# Fitting a minibinder to a charged helical surface

How does a protein grip a surface where a small nonpolar patch lies among charged side chains? It has to cover the patch while leaving each charge with water or a partner. That is the problem facing a 67-residue minibinder against the antibiotic biosynthesis monooxygenase of Sphingopyxis.

Target: MILITGHVILTPEHRERMIALGAEHSARSRGEPGCLAHHCHIDAVPRQARDGSAYECLTFVEEWESVDAVRAHFALPAARAFVADMRALSPQPPAIRIYAAEDMTAKLMG

Starting binder: MLTPEEKKKKIAVLREIVSDLKVYVPKATPEDRRFYAEVLLRFVKTEGLDPNDPDVKAEREFIKKLQ

The two are predicted to dock like this:
Amino acid sequence: MILITGHVILTPEHRERMIALGAEHSARSRGEPGCLAHHCHIDAVPRQARDGSAYECLTFVEEWESVDAVRAHFALPAARAFVADMRALSPQPPAIRIYAAEDMTAKLMG
Amino acid sequence: MLTPEEKKKKIAVLREIVSDLKVYVPKATPEDRRFYAEVLLRFVKTEGLDPNDPDVKAEREFIKKLQ
Repeated sequence: MILITGHVILTPEHRERMIALGAEHSARSRGEPGCLAHHCHIDAVPRQARDGSAYECLTFVEEWESVDAVRAHFALPAARAFVADMRALSPQPPAIRIYAAEDMTAKLMG
Repeated sequence: MLTPEEKKKKIAVLREIVSDLKVYVPKATPEDRRFYAEVLLRFVKTEGLDPNDPDVKAEREFIKKLQ
């Protein structure tokens, strides 16, 4: 199982556009082969930069069945367009981390 | 060409997108509404749905009534 976490810094100028693109991307991704979960959320608490200014983030949490499913996802024209949109609208590139992960729920909670 | 089951799933996804937009953007300017319509149309075309399908048109028309 592959876990992906990501976030994109929202700006006031592009906030509504970025939310709409994120909602479309997440819902579309949930319909892809091997997608186990895909969520797009605005952080409940704004983050603070070193200068004390506040900023919002759009956060993604994704679970994928396999490396092949993730590779197929990133190769899709619609997924590539989403990443390009985020790069164009956010002051920073999307921050993404990808993990090979094991569901430990039964082992730890059972 | 979409199978009936594939079409049903993709229409369900379209409805989810619209539902999410209602929650996050309860008020929209005319420009925002135009952009949301473009986002939905792009999804429809990319996923191989017929833009004139009654279920697809219903969701696309709803976005025009946000506010």

The binder's first two helices meet target I19, A20, L21 and A27, amid the charges of R17, E24, R28 and R30. Every structure here is modelled, and every verdict on binding is computed rather than measured. Each mutant is made from, and compared with, the incumbent, the best design so far.

## 1. V13Y/V25R

Would you expect V13Y/V25R to keep, gain or lose binding? It is predicted to lose some. On binder helix 1, V13 rests against target A27, while V25 has no lasting contact. The mutant cannot be placed reliably. Tyrosine may crowd A27, but either replacement could be responsible.

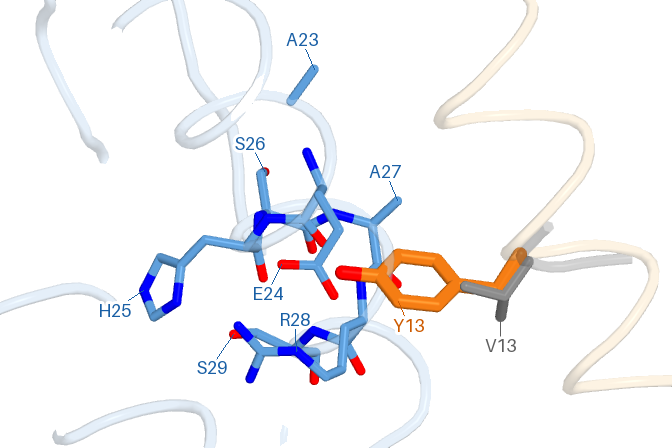
V13Y laid onto the earlier pose near target A27 and R28, with the old side chain gray, the new orange and the target blue. These views use one predicted model apiece and draw its polar contacts as dashes; the discussion ignores those that don't recur across predictions.

## 2. E16A/Y24F

What happens if we go with E16A/Y24F? Predicted binding weakens. Alanine cannot keep binder E16's salt bridge to target R30, and phenylalanine removes the hydroxyl from a ring touching target I19 and I42. No dependable pose emerges, and the two effects cannot be separated.

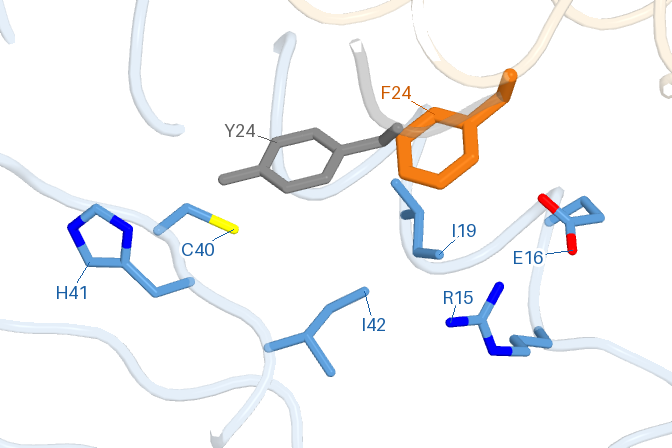
Y24F laid onto the earlier pose near target I19, C40 and I42.

## 3. E16D/F43M

True or false: E16D/F43M strengthens binding? False; modelled binding gets weaker. Aspartate shortens the reach toward target R30, while flexible methionine replaces a helix 2 ring lying against target E24 and R28. Either could matter, but the resulting pose is uncertain.

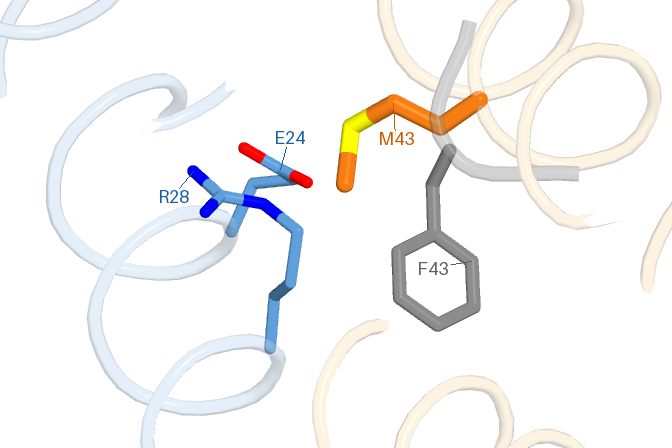
F43M laid onto the earlier pose beside target E24 and R28.

## 4. V39Y

Does V39Y make this a weaker binder? Yes, in the prediction. Binder V39, on helix 2, touches target E24. The mutant finds no convincing pose, perhaps because an aromatic ring needs more room than this spot offers.

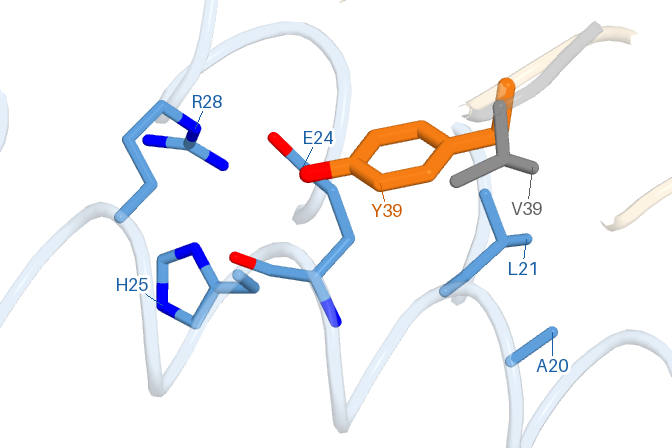
V39Y laid onto the earlier pose near target A20, L21 and E24.

## 5. F35I

Should F35I keep, gain or lose binding? It is predicted to gain greatly, and becomes the incumbent. On helix 2, phenylalanine touches target R17 and L21; isoleucine meets target E16 and R17. Binder Y24 also gains target A23, while binder V39 leaves target E24. The smaller, branched side chain may let both helices settle differently.

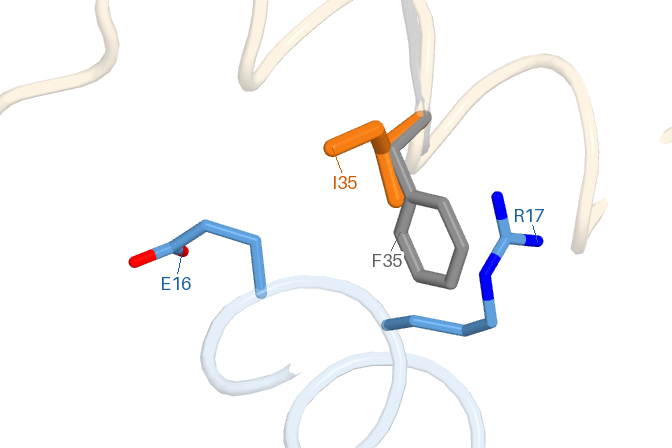
F35I beside target E16 and R17, with the old binder laid onto the new pose.

## 6. D20W

What does D20W do to binding? The model weakens it. Binder D20, on helix 1, gives up its salt bridge to target R30. Tryptophan touches target I19, A23 and C40 and hydrogen-bonds to the C40 backbone, but binder L21 and Y24 lose A23, and Y24 loses its own bond to that backbone. The new contacts apparently cost more than they return.

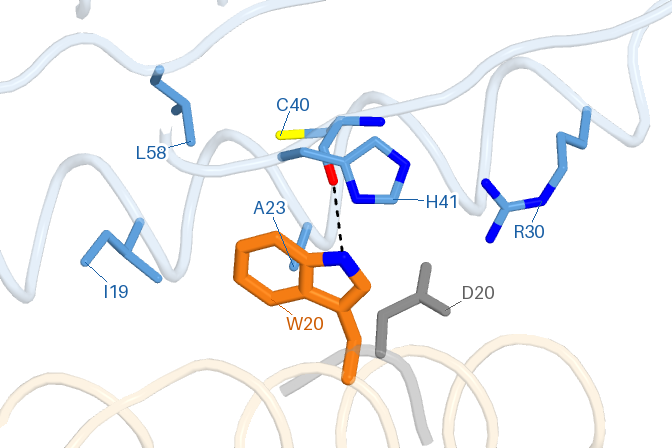
D20W among target I19, A23, R30 and C40.

## 7. R42Y

True or false: R42Y tightens binding? False; predicted binding is far weaker. Binder R42, on helix 2, pairs with target D85, a salt bridge that neutral tyrosine cannot make. With no reliable pose, the lost charge is only a plausible cause.

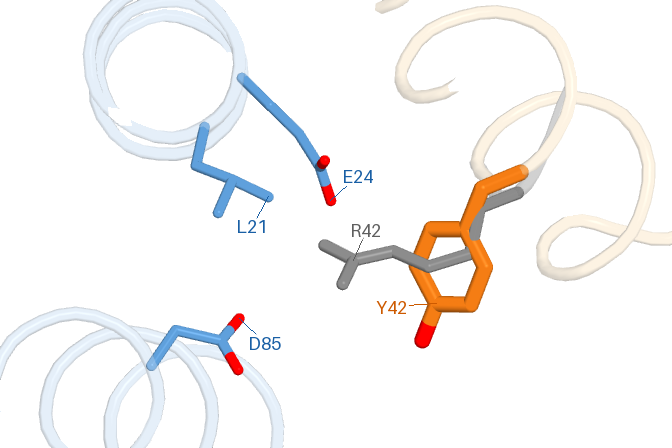
R42Y laid onto the earlier pose near target L21, E24 and D85.

## 8. I17Y/Y36R

Does I17Y/Y36R weaken the binder? Yes, the computed loss is large. Binder I17 lies against target A23 and E24, while binder Y36 touches target A20 and hydrogen-bonds to target E16. No trustworthy pose remains. Extra bulk at 17 or a charge beside the nonpolar patch could each be the trouble.

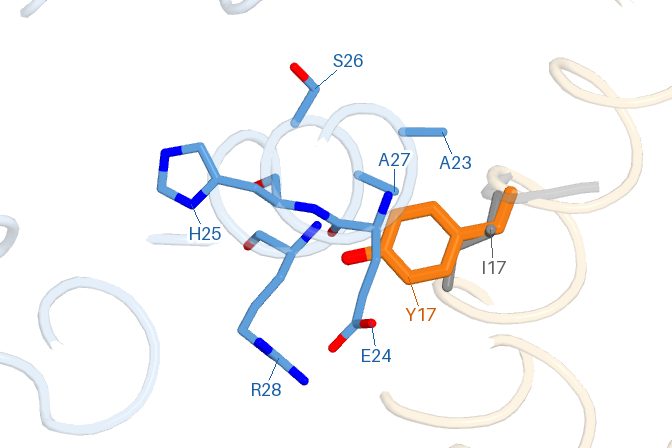
I17Y laid onto the earlier pose near target A23, E24 and A27.

## 9. Y36N/F43R

Is Y36N/F43R likely to keep, gain or lose binding? It is expected to lose heavily. Helix 2 surrenders two rings, one covering target E16 and A20, the other target E24 and R28. The pose is unresolved, but asparagine offers less surface and arginine might repel R28.

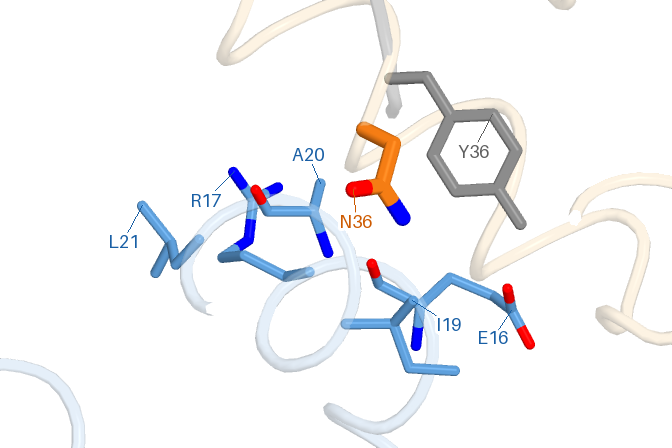
Y36N laid onto the earlier pose near target E16 and A20.

## 10. I35Y

What happens with I35Y? Predicted binding gets weaker. Tyrosine still touches target E16 and R17, but binder Y24 trades target A23 and the C40 hydrogen bond for I42, and binder V39 regains target E24. This resembles the arrangement with phenylalanine, suggesting that a ring at 35 seats the binder less well.

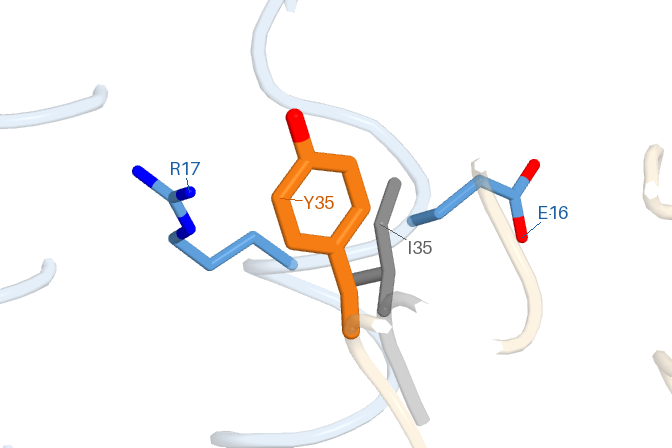
I35Y beside target E16 and R17.

## 11. V39W

True or false: V39W improves binding? False; modelled binding falls sharply. In the incumbent, binder V39 nestles against target A20 and L21. Tryptophan, like tyrosine earlier, yields no credible pose, supporting the inference that space here is tight.

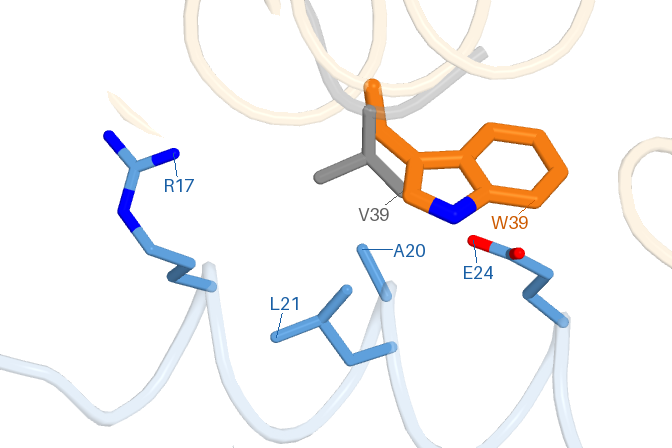
V39W laid onto the earlier pose near target A20 and L21.

## 12. V23E

Does V23E make binding weaker? Yes, far weaker by prediction. Binder V23 has no persistent target contact and the mutant has no settled pose, so contacts do not explain this. Glutamate might disturb how helix 1 sits within the binder.

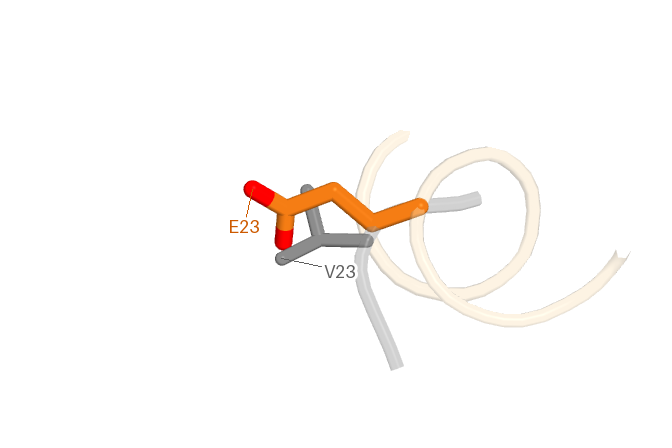
V23E laid onto the earlier pose, with no target residue close enough to draw.

## 13. T46E

Do you expect T46E to keep, gain or lose binding? It gains in the model and becomes the incumbent. Threonine at this helix 2 position has no steady partner, whereas glutamate forms a salt bridge with target R28, which binder E47 now touches too. That attraction seems to outweigh the nearby like charge of target E24.

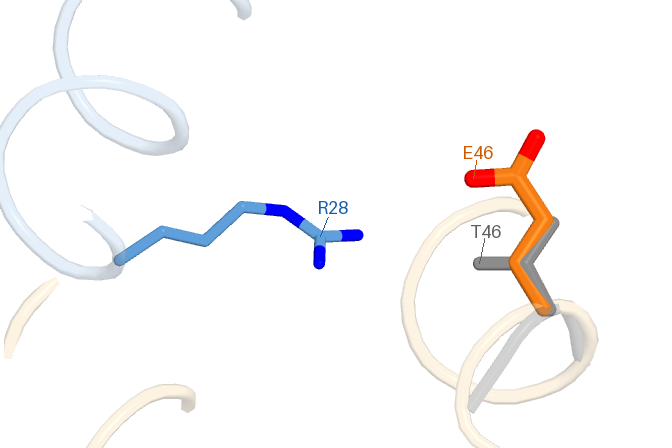
T46E beside target R28.

## 14. Y24A

What if we go with Y24A? Predicted binding becomes much weaker. Binder Y24 covers target I19 and A23 and hydrogen-bonds to the C40 backbone. Alanine keeps none of this, presumably being too short, and binder E47 also loses target R28.

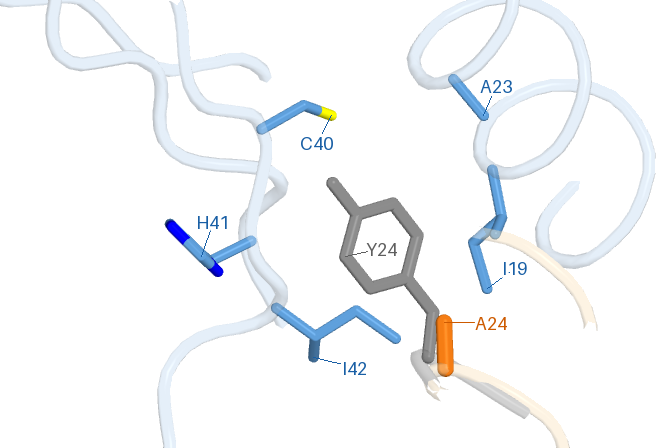
Y24A near target I19, A23 and C40.

## 15. Y24H/K57E

True or false: Y24H/K57E strengthens binding? True, predicted binding improves, and both replacements enter the incumbent. Histidine keeps target I19 but drops tyrosine's A23 contact and C40 bond, and binder R42 loses target D85. Position 57, on helix 3, has no steady target contact before or after. These changes do not explain the gain, and neither replacement can take sole credit.

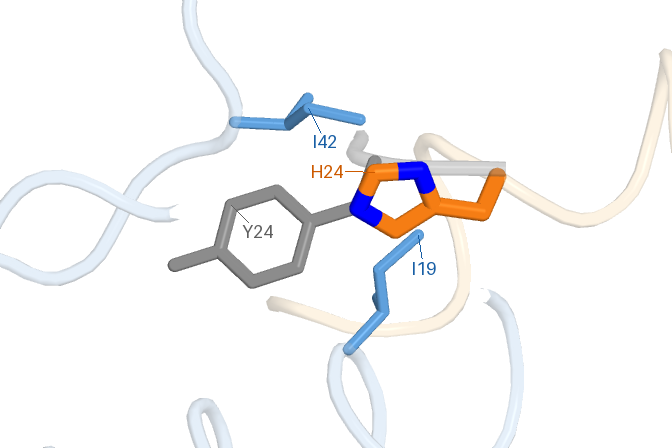
Y24H near target I19 and I42, with the old binder laid onto the new pose.

## 16. I17H/E47Y

Does I17H/E47Y give a weaker binder? Yes, a much weaker one is predicted. A polar ring replaces the isoleucine against target A23 and E24, and tyrosine removes binder E47's salt bridge to target R28. The pose becomes unreliable, and either change could account for it.

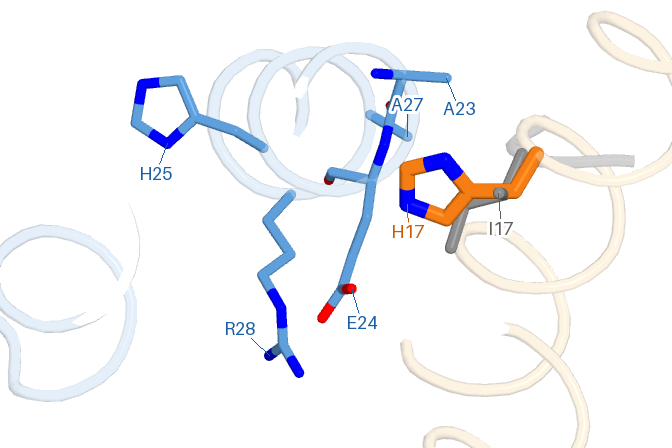
I17H laid onto the earlier pose near target A23, E24 and A27.

## 17. E47R

Will E47R keep, gain or lose binding? It is predicted to lose a great deal. The salt bridge from helix 2 to target R28 becomes a meeting of positive charges, and binder F43 loses R28 as well. Repulsion is the likely reason.

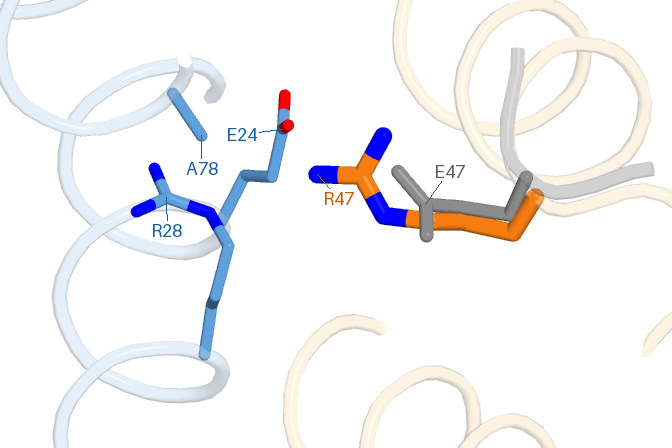
E47R near target E24, R28 and A78.

## What does this target want?

The best design carries Y24H/F35I/T46E/K57E. Its interface is confidently modelled, and it is predicted to bind far better than the start.

Final binder: MLTPEEKKKKIAVLREIVSDLKVHVPKATPEDRRIYAEVLLRFVKEEGLDPNDPDVEAEREFIKKLQ

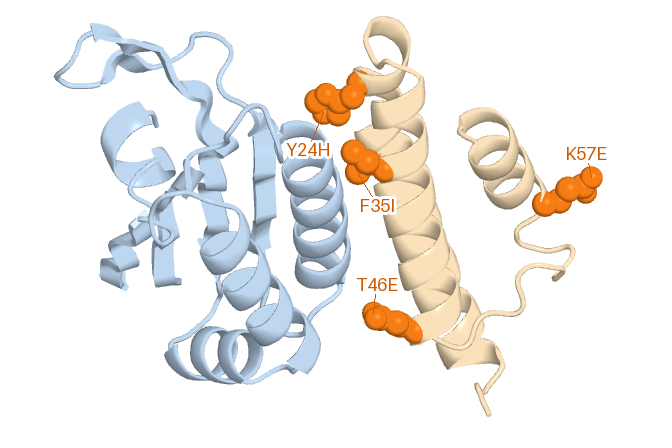
The final complex, with the target pale blue, the binder pale orange and side chains differing from the start as orange spheres.

The predictions favor compact nonpolar side chains along the target helix: binder V13, I17, L21, I35 and V39. The evidence is clearest at 35 and 39, where aromatic rings fare worse. Rings do suit binder 24, where tyrosine or histidine reaches target I19. Binder Y36 and F43 also stay aromatic, though they are only tested in paired replacements.

Around this core, the models favor complementary charges. Binder E16 and D20 pair with target R30, binder E38 with target R17, binder R42 with target E24, and binder E47 with target R28. Glutamate at binder 46 helps when introduced, although its salt bridge is absent from the final model.

The predictions argue against crowding the core, trimming binder 24 to alanine, and giving up or reversing a paired charge. As V23E shows, even a position without steady target contact may not be free to change.